Design review of an antibody Fv against a Nocardia TetR family regulator

The surface this antibody Fv covers is made of helical segments, a short strand and adjoining loops, together with the C-terminal end of the target sequence. The target is a TetR family transcriptional regulator from Nocardia, possibly a single domain of it. All structures and binding outcomes here come from computation, not experiment.

Target sequence: MSALWPAIKATPERQVRTLEATIAALRRRWDGRADCVADPAVSALFRDLDTEVAAYLQLCAERSQTQWIEPVEAIAAYVVAVMQGTILRWLADCDDETTLVVFDDLVSTLTTKAVDL

Starting design: VH: EVQLQESGPSLVKPSQTLSLTCSVTGDSVTSGYWSWIRKFPGNKLEYMGYINKSGSAYYHPSLKSRISITRDTSKNQYYLQLNSVTTEDTATYYCASYLKDVWGAGTTVTVSS VL: DIVLTQSPATLSVTPGDSVSLSCRASQSVFSALHWYQQKSHESPRLLIKYASYRDSGIPSRFSGSGSGTDFTLSINSVETEDFGMYFCQQSFLSPLTFGGGTKLEIK

Predicted starting complex, target first:
């Protein structure tokens, strides 16, 4: 995670475009509405992000000869939620220190979900 | 040593609700992920769903409208409830730990008039 | 859903033969594929986890290989207690799915 943050930080326009497209799609659906209706395109985006993170988590486990004791897709969704929320905050305040603290806490949490093979 | 034991009826009539209990000994029902898996006649296995450490459950999409997996932390048990059963729900039902390879002995449930 | 296709459906062998069972996934599951054995009137038993790691207490005649979409369970010198059903199961994405099984039977 901490090694991943410099790569994310180096691509701020990509991160802004991803979040901007997500917010724009959701805003169009929520104008004048009081209920939650899933957006197929945005749902597919998050499913793709979850799958990419799940693949990364699986590769990390293979390289360290560990296994996840919780379903990897649930761990991936948690990671995606933290990353998206943290990137949104960083785009607003440019606070690198808070961002790194959040990612360190995320990594610490993930280590509790893996055991040696 | 962790042990799992299924209990419940062996015969259920169509349109009724199937209710099964898994008793967990040697571990806490709150410290792991606990599953229900069934084996149909013809040796086909289906992963029905699981309950996580916080008590939230995940369900196979084909069952989502009629399945419930819950727990009772004071009894150290978790439960399967399957509504509106048909003869196609006839199977051996297993409780199992997620990837820790602890399985109950299984309980055969027949859905018949 | 990730579909796991096992082949052959039935494999008839004589004790002492060496065999290979195939499991093919409809999309990559990386190494998150596991092999179970189920003998008559018993619960499933984990043999191989994460494609190639034998579970504790599993005899060395069982081995697994593969990654991505193509996986193999190998049994060197089949013993009489090895006859039964063999299932693969993926744990990469929900819903978690099993293969259709391979029956290993005496010739």
């Amino acid at each position: 995670m901490s090694a991943l943050w410099p790569a994310i930080k180096a691509t701020p326009e990509r991160q802004v475009r991803t979040l901007e497209a997500t917010i724009a799609a959701l805003r169009r659906r929520w104008d004048g509405r009081a209920d939650c209706v899933a957006d197929p395109a945005v749902s597919a985006l998050f499913r793709d992000l979850d799958t990419e993170v799940a693949a990364y988590l699986q590769l990390c486990a293979e390289r360290s000869q560990t296994q996840w004791i919780e379903p990897v897709e649930a761990i991936a969704a948690y990671v995606v939620a933290v990353m998206q929320g943290t990137i949104l905050r960083w785009l607003a305040d440019c606070d690198d220190e808070t961002t790194l603290v959040v990612f360190d806490d995320l990594v610490s949490t993930l280590t509790t979900k893996a055991v040696d093979l | 040593e962790v042990q799992l034991q299924e209990s419940g009826p062996s015969l259920v009539k169509p349109s009724q609700t199937l209710s099964l209990t898994c008793s967990v000994t040697g571990d806490s029902v709150t410290s792991g992920y606990w599953s229900w898996i069934r084996k149909f006649p013809g040796n086909k296995l289906e992963y029905m769903g699981y309950i996580n450490k916080s008590g939230s459950a995940y369900y196979h999409p084909s069952l989502k409208s009629r399945i419930s997996i819950t727990r009772d932390t004071s009894k150290n048990q978790y439960y399967l409830q399957l509504n509106s059963v048909t003869t196609e729900d006839t199977a051996t039902y297993y409780c199992a730990s997620y990837l820790k390879d602890v399985w109950g002995a299984g309980t055969t449930v027949t859905v018949s008039s | 859903d990730i579909v796991l296709t096992q082949s052959p459906a039935t494999l008839s062998v004589t004790p002492g033969d060496s065999v290979s069972l195939s499991c093919r996934a409809s999309q990559s599951v990386f190494s998150a594929l596991h092999w179970y054995q189920q003998k008559s009137h018993e619960s499933p038993r984990l043999l191989i986890k994460y494609a190639s790691y034998r579970d504790s207490g599993i005899p060395s005649r069982f081995s697994g290989s593969g990654s991505g979409t193509d996986f193999t369970l190998s049994i060197n010198s089949v013993e009489t207690e090895d006859f039964g059903m063999y299932f693969c199961q993926q744990s990469f994405l929900s819903p978690l799915t099993f293969g259709g099984g391979t029956k290993l039977e005496i010739k």

Numbering runs sequentially along each chain, without an antibody numbering scheme. Binder residues are marked heavy-chain or light-chain, and unmarked residues belong to the target. The starting design cannot be placed reliably on the target, and each variant is built on the best design so far.

1. Light-chain S31N, in CDR-L1, is predicted to enhance affinity greatly. The complex now settles into a defined arrangement, with light-chain Asn31 hydrogen bonding to Gln58 and resting against Glu62, both in a target helix. Asparagine reaches farther than serine and can both donate and accept hydrogen bonds, which plausibly suits this polar patch. The mutation is carried forward.

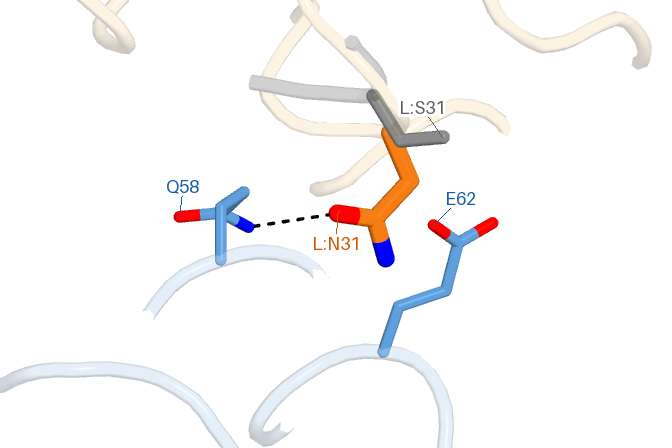
Light-chain S31N beside Gln58 and Glu62, with the old side chain gray, the new one orange and target residues blue. Only one of the repeated predictions is pictured each time, with dashes for its possible hydrogen bonds; the text follows the consensus of the predictions, so the two can differ.

2. Heavy-chain K53R and K100L together make the binder more potent in the model. Neither lysine held a steady contact. In CDR-H2, heavy-chain Arg53 now lies against Glu70 and forms a salt bridge with it, despite the like charge of nearby Lys113. Heavy-chain Leu100 in CDR-H3 still has no steady partner, and light-chain Ala32 leaves Gln58. The salt bridge is the likelier cause, though it is not isolated. Both mutations are kept.

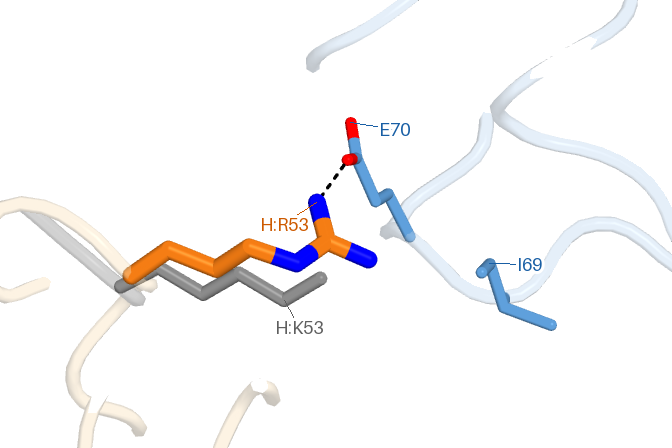
Heavy-chain K53R with Ile69 and Glu70.

3. For heavy-chain Y50F, the predicted change in binding is a decrease. This CDR-H2 ring touches Pro71 with or without its hydroxyl, but heavy-chain Arg53 stops lying against Glu70 and moves from Lys113. The hydroxyl may help position neighboring side chains. Tyrosine stays.

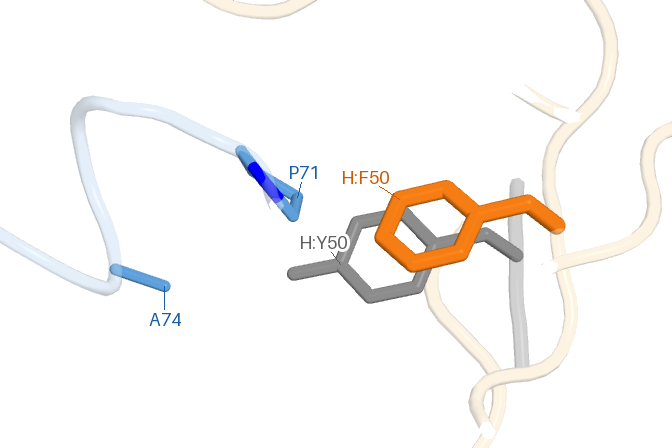
Heavy-chain Y50F with Pro71 and Ala74.

4. With heavy-chain Y50I and Y98E, modelled binding deteriorates. Heavy-chain Ile50 loses the tyrosine's contact with Pro71. In CDR-H3, heavy-chain Glu98 only grazes Ile69, Glu70 and Pro71, which the ring had covered, and heavy-chain Leu99 leaves Ile69. Lost aromatic surface and an acid beside Glu70 could both contribute. Neither mutation is kept.

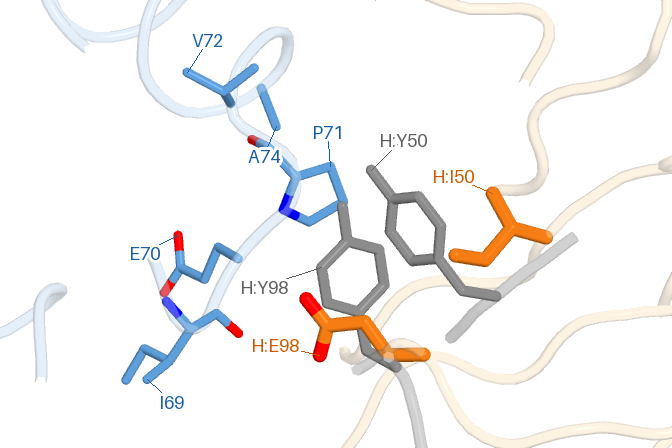
Heavy-chain Y98E and Y50I around Ile69, Glu70 and Pro71.

5. Against the best design so far, light-chain Y53L loses on predicted affinity. Leucine preserves this CDR-L2 position's contact with Leu117, but light-chain Lys49 loses its own. A flat ring may organize this corner better than a branched side chain. The mutation is dropped.

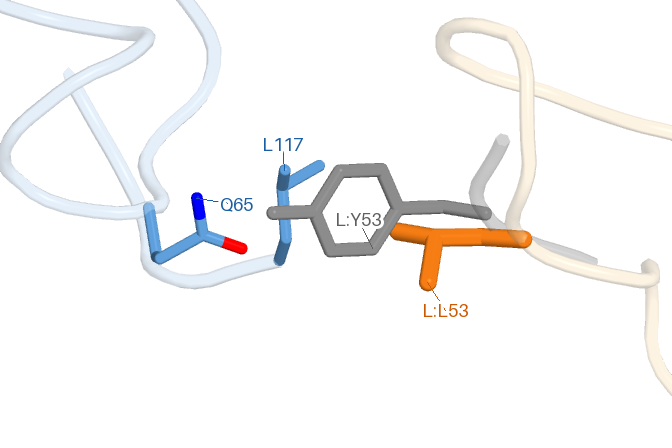
Light-chain Y53L with Gln65 and Leu117.

6. The computed affinity of light-chain K49H is about the same as that of the best design so far. Histidine at this framework position touches Leu117 as lysine does, suggesting that the contact does not need a full positive charge. Lysine is retained.

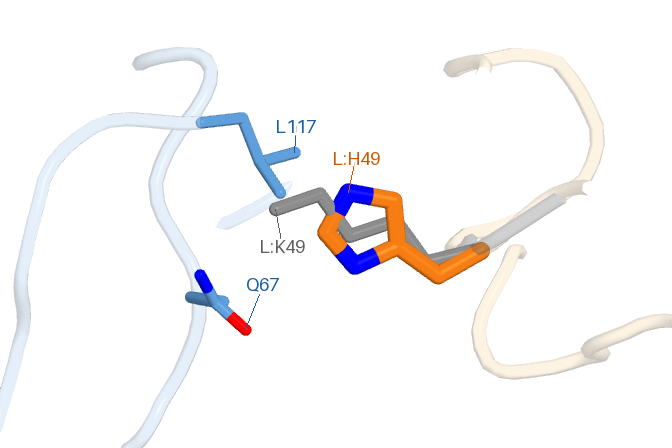
Light-chain K49H with Gln67 and Leu117.

7. Heavy-chain Y33R with light-chain N31Y, L93R and S94Y is predicted to reduce affinity sharply. No reliable complex emerges. Heavy-chain Tyr33 in CDR-H1 had hydrogen bonded to Glu70 and covered Pro71, while light-chain Asn31 held Gln58. In CDR-L3, light-chain Leu93 touched Glu73, and light-chain Ser94 bonded to it through backbone and side chain. Bulkier replacements may disrupt these polar contacts, but none can be singled out. All are discarded.

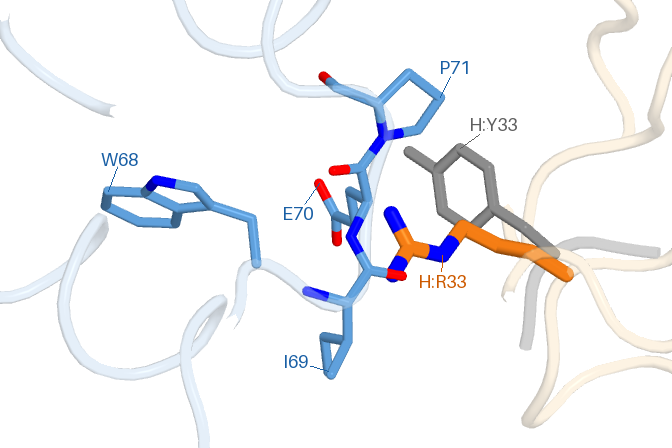
Heavy-chain Y33R, laid onto the earlier design's pose, with Trp68, Ile69, Glu70 and Pro71.

8. Heavy-chain Y50S and R53N with light-chain N31K and Y50W leave the binder far less potent in the model. Its placement again becomes uncertain. The replaced residues supplied, respectively, a ring against Pro71, the Glu70 salt bridge, the Gln58 hydrogen bond, and CDR-L2 contact with Gln67 and Leu117. Disturbing so much of the interface at once probably explains the loss, and the set is rejected.

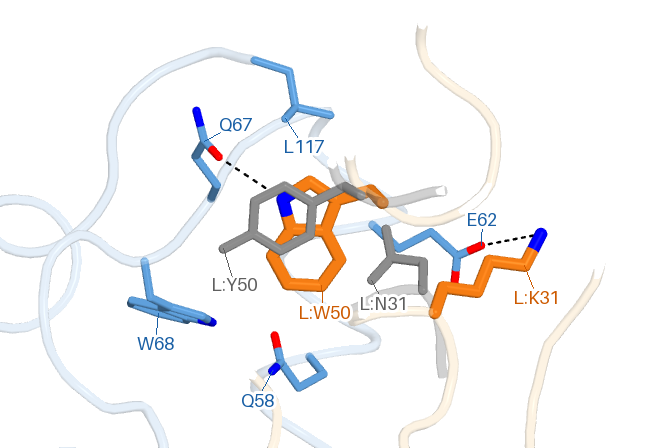
Light-chain Y50W and N31K with Gln58, Glu62, Gln67 and Leu117.

9. For light-chain Y53M, the computed effect on binding is a decrease. Methionine still meets Leu117, and light-chain Tyr50 gains a hydrogen bond to Gln67, yet light-chain Lys49 lets go of Leu117, as in the leucine variant. This again hints that a ring fits better, so the design is unchanged.

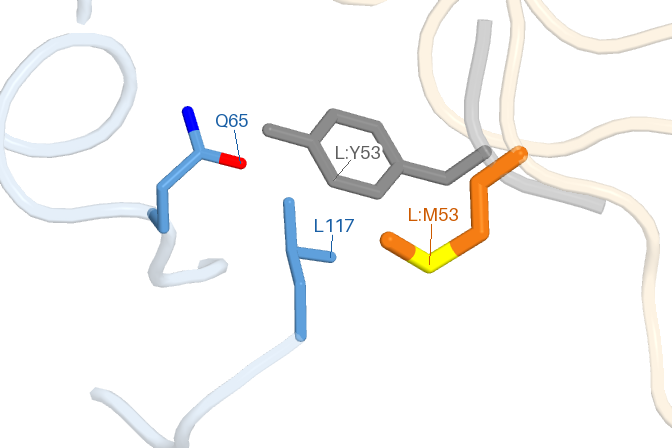
Light-chain Y53M with Gln65 and Leu117.

10. With light-chain F30V, binding is expected to improve. Valine in CDR-L1 touches the same helix residues as phenylalanine, Ala55, Gln58 and Leu59, and light-chain Ala32 regains Gln58. The smaller nonpolar side chain may let the loop sit closer to the helix. This becomes the best design so far.

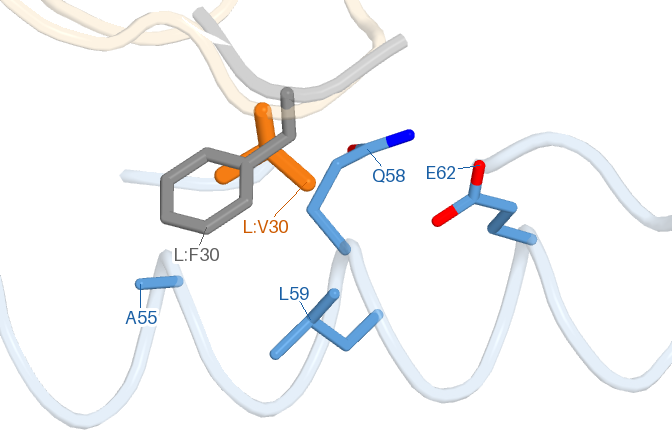
Light-chain F30V with Ala55, Gln58, Leu59 and Glu62.

11. Heavy-chain Y98L and L99F with light-chain N31Q and S94L lose heavily on predicted affinity. The model finds no dependable arrangement. The original heavy-chain pair covered Ile69 through Pro71, and the light-chain pair hydrogen bonded to Gln58 and Glu73. Leucine cannot reproduce serine's side-chain bond, and glutamine may overreach, but the individual costs are unknown. None is kept.

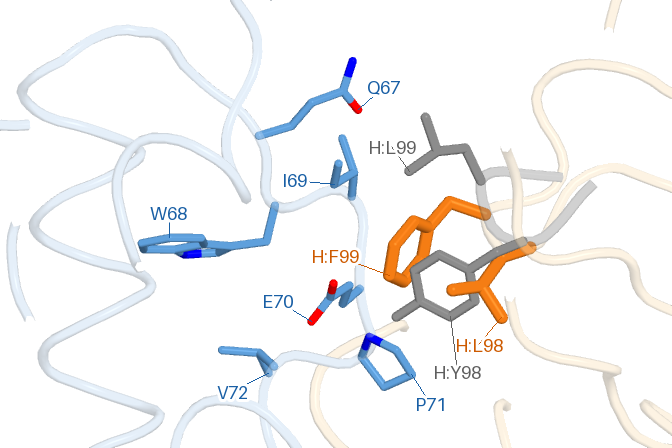
Heavy-chain Y98L and L99F with Gln67, Ile69, Glu70 and Pro71.

12. Heavy-chain Y50F, now in the updated design, has lower computed affinity than the best design so far. The ring still meets Pro71, but heavy-chain Tyr33 slips off that proline and heavy-chain Arg53 again fits less closely against Glu70. The repeat supports an indirect role for the hydroxyl, and tyrosine stays.

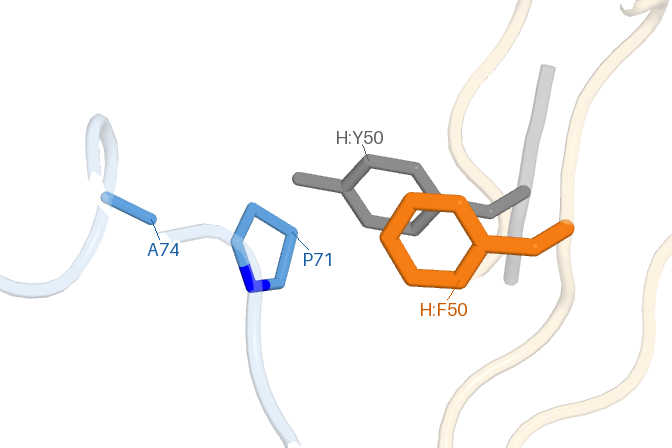
Heavy-chain Y50F in the updated design, with Pro71 and Ala74.

13. Light-chain Y50S, Y53H, L93Q and L96Y are together predicted to enhance affinity. Light-chain Ser50 and His53 both maintain contact with Leu117, the histidine preserving a ring. The serine gives up Gln67, which heavy-chain Leu99 picks up. In CDR-L3, light-chain Gln93 only brushes Thr51 and Glu73, whereas leucine rested on Glu73. Light-chain Tyr96, replacing a leucine with no steady partner, lies against Glu73 and hydrogen bonds to it. A hydroxyl suits that carboxylate, but credit belongs to the set, which is carried forward whole.

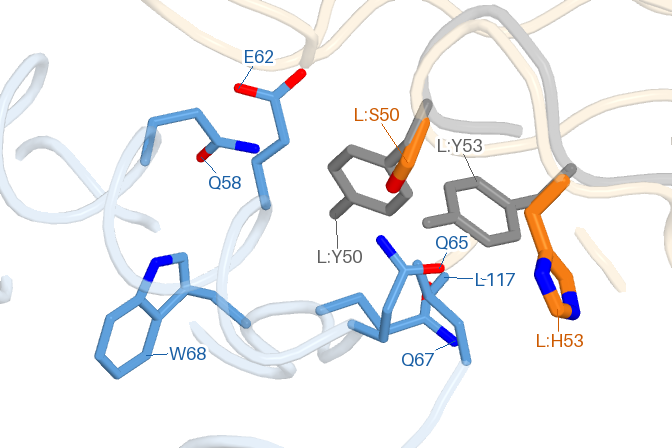
Light-chain Y50S and Y53H with Gln65, Gln67 and Leu117.

14. Light-chain S91R makes the modelled binder neither clearly more nor less potent. Like serine, arginine at this CDR-L3 position only skims Val72 and Glu73. It forms no salt bridge, and light-chain Ser94 loses its side-chain bond to Glu73. Positive charge near an acid does not appear sufficient, and serine is retained.

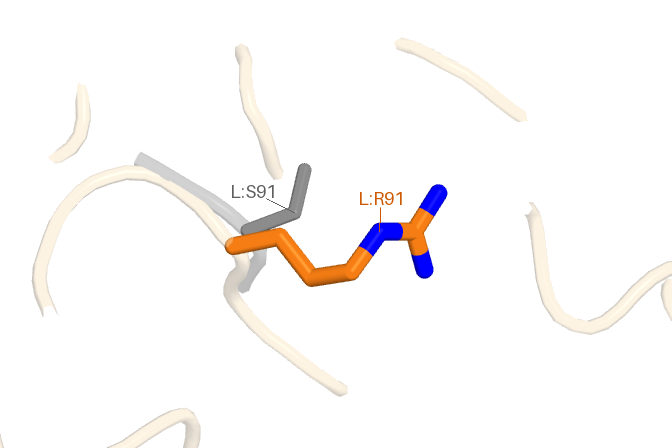
Light-chain S91R, with no target residue close enough to be drawn.

15. For light-chain F92Y, the predicted change in binding is a decrease. In CDR-L3, phenylalanine covers Ala54, Ala55 and Gln58, while tyrosine keeps only Gln58. Light-chain Val30, Ala32 and Tyr96 also lose close contact with Ala55, Gln58 and Glu73 respectively, although light-chain His53 gains a hydrogen bond to Gln65. The hydroxyl seems a poor match for the alanine patch and is not adopted.

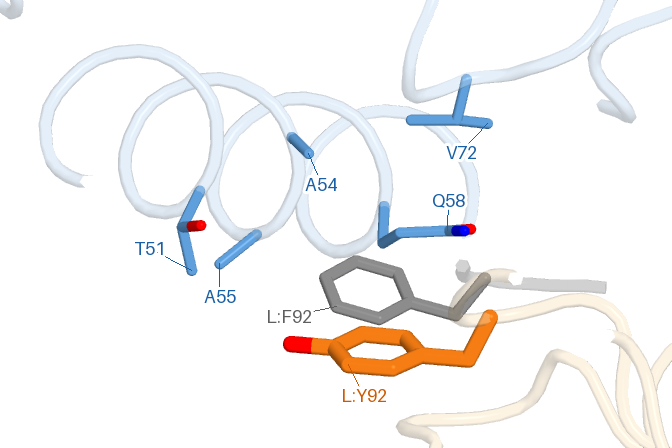
Light-chain F92Y with Ala54, Ala55 and Gln58.

16. With heavy-chain Y98E and light-chain N31F, computed binding deteriorates. Heavy-chain Glu98 retains Pro71 but not Ile69 or Glu70. Light-chain Phe31 touches Leu59 and Glu62 but cannot make the Gln58 hydrogen bond. Light-chain Phe92 gains Thr51, while light-chain Ala32 leaves Gln58 and light-chain Tyr96 leaves Glu73. Either mutation could be responsible, and both are dropped.

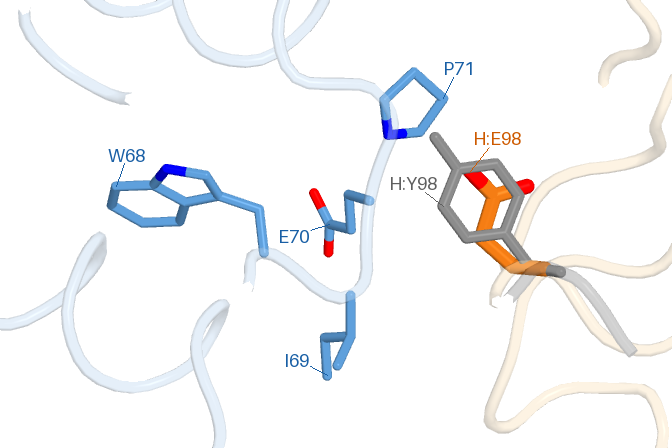
Heavy-chain Y98E with Ile69, Glu70 and Pro71.

17. Light-chain F92R loses on predicted affinity against the best design so far. Arginine keeps Ala54 and Ala55 and hydrogen bonds to the Thr51 backbone, but gives up Gln58. Light-chain Gln93 settles against Glu73, yet light-chain Tyr96 loses its hold there and light-chain Val30 leaves Ala55. The new bond apparently cannot replace the ring's fit, so phenylalanine stays.

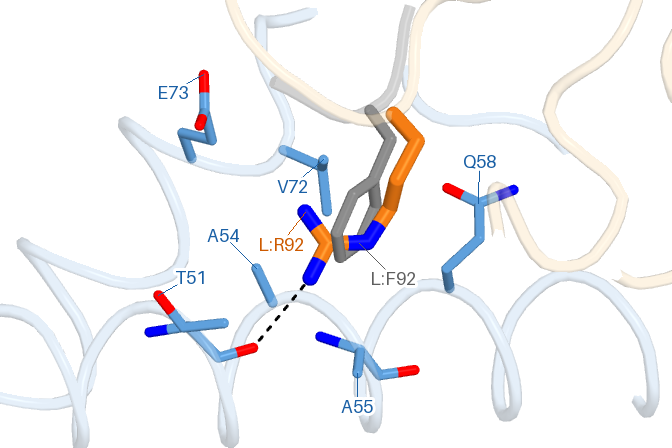
Light-chain F92R with Thr51, Ala54, Ala55 and Gln58.

18. Light-chain V30N with F92L has lower expected affinity than the best design so far. Light-chain Asn30 hydrogen bonds to the Ala55 backbone and keeps Gln58, but loses valine's nonpolar contact with Ala55 and Leu59. Light-chain Leu92 reaches only Gln58. Light-chain Tyr96 again leaves Glu73, and heavy-chain Arg53 nears the like-charged Lys113. Poorer coverage of the helix is a plausible cause, and neither mutation is kept.

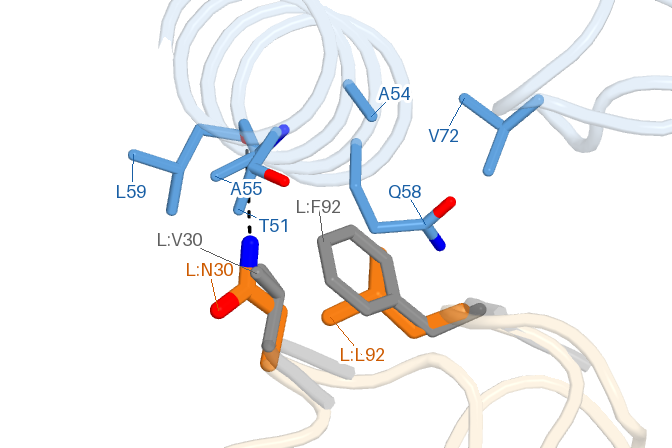
Light-chain F92L and V30N with Ala54, Ala55, Gln58 and Leu59.

The best design overall is variant 13, carrying heavy-chain K53R and K100L and light-chain F30V, S31N, Y50S, Y53H, L93Q and L96Y. It has a well-defined modelled interface and is predicted to bind far better than the start.

Final design: VH: EVQLQESGPSLVKPSQTLSLTCSVTGDSVTSGYWSWIRKFPGNKLEYMGYINRSGSAYYHPSLKSRISITRDTSKNQYYLQLNSVTTEDTATYYCASYLLDVWGAGTTVTVSS VL: DIVLTQSPATLSVTPGDSVSLSCRASQSVVNALHWYQQKSHESPRLLIKSASHRDSGIPSRFSGSGSGTDFTLSINSVETEDFGMYFCQQSFQSPYTFGGGTKLEIK

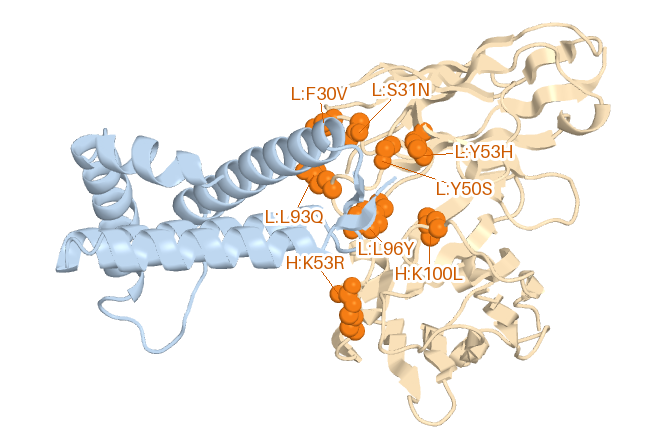
The final complex, with the target pale blue, the binder pale orange and side chains that differ from the start as orange spheres.

On the helix from Ala54 to Glu62, the predictions favor a compact nonpolar residue at light-chain 30, phenylalanine at light-chain 92, and asparagine at light-chain 31 to bond with Gln58. On the loop from Ile69 to Pro71, they favor heavy-chain tyrosines 33, 50 and 98 and Leu99 as cover, with heavy-chain Arg53 pairing with Glu70. Glu73 is served by hydroxyl donors, light-chain Ser94 and Tyr96. Beside Leu117, a ring appears preferable at light-chain 53, and light-chain 49 accepts lysine or histidine. Several of these preferences rest on grouped mutations.

The predictions argue against removing the hydroxyl of heavy-chain Tyr50, putting leucine or methionine at light-chain 53, and replacing light-chain Phe92, which loosens the light-chain Tyr96 contact with Glu73 in every variant tried. More tentatively, they disfavor an acid at heavy-chain 98 and changing several hydrogen-bonding or salt-bridging residues at once.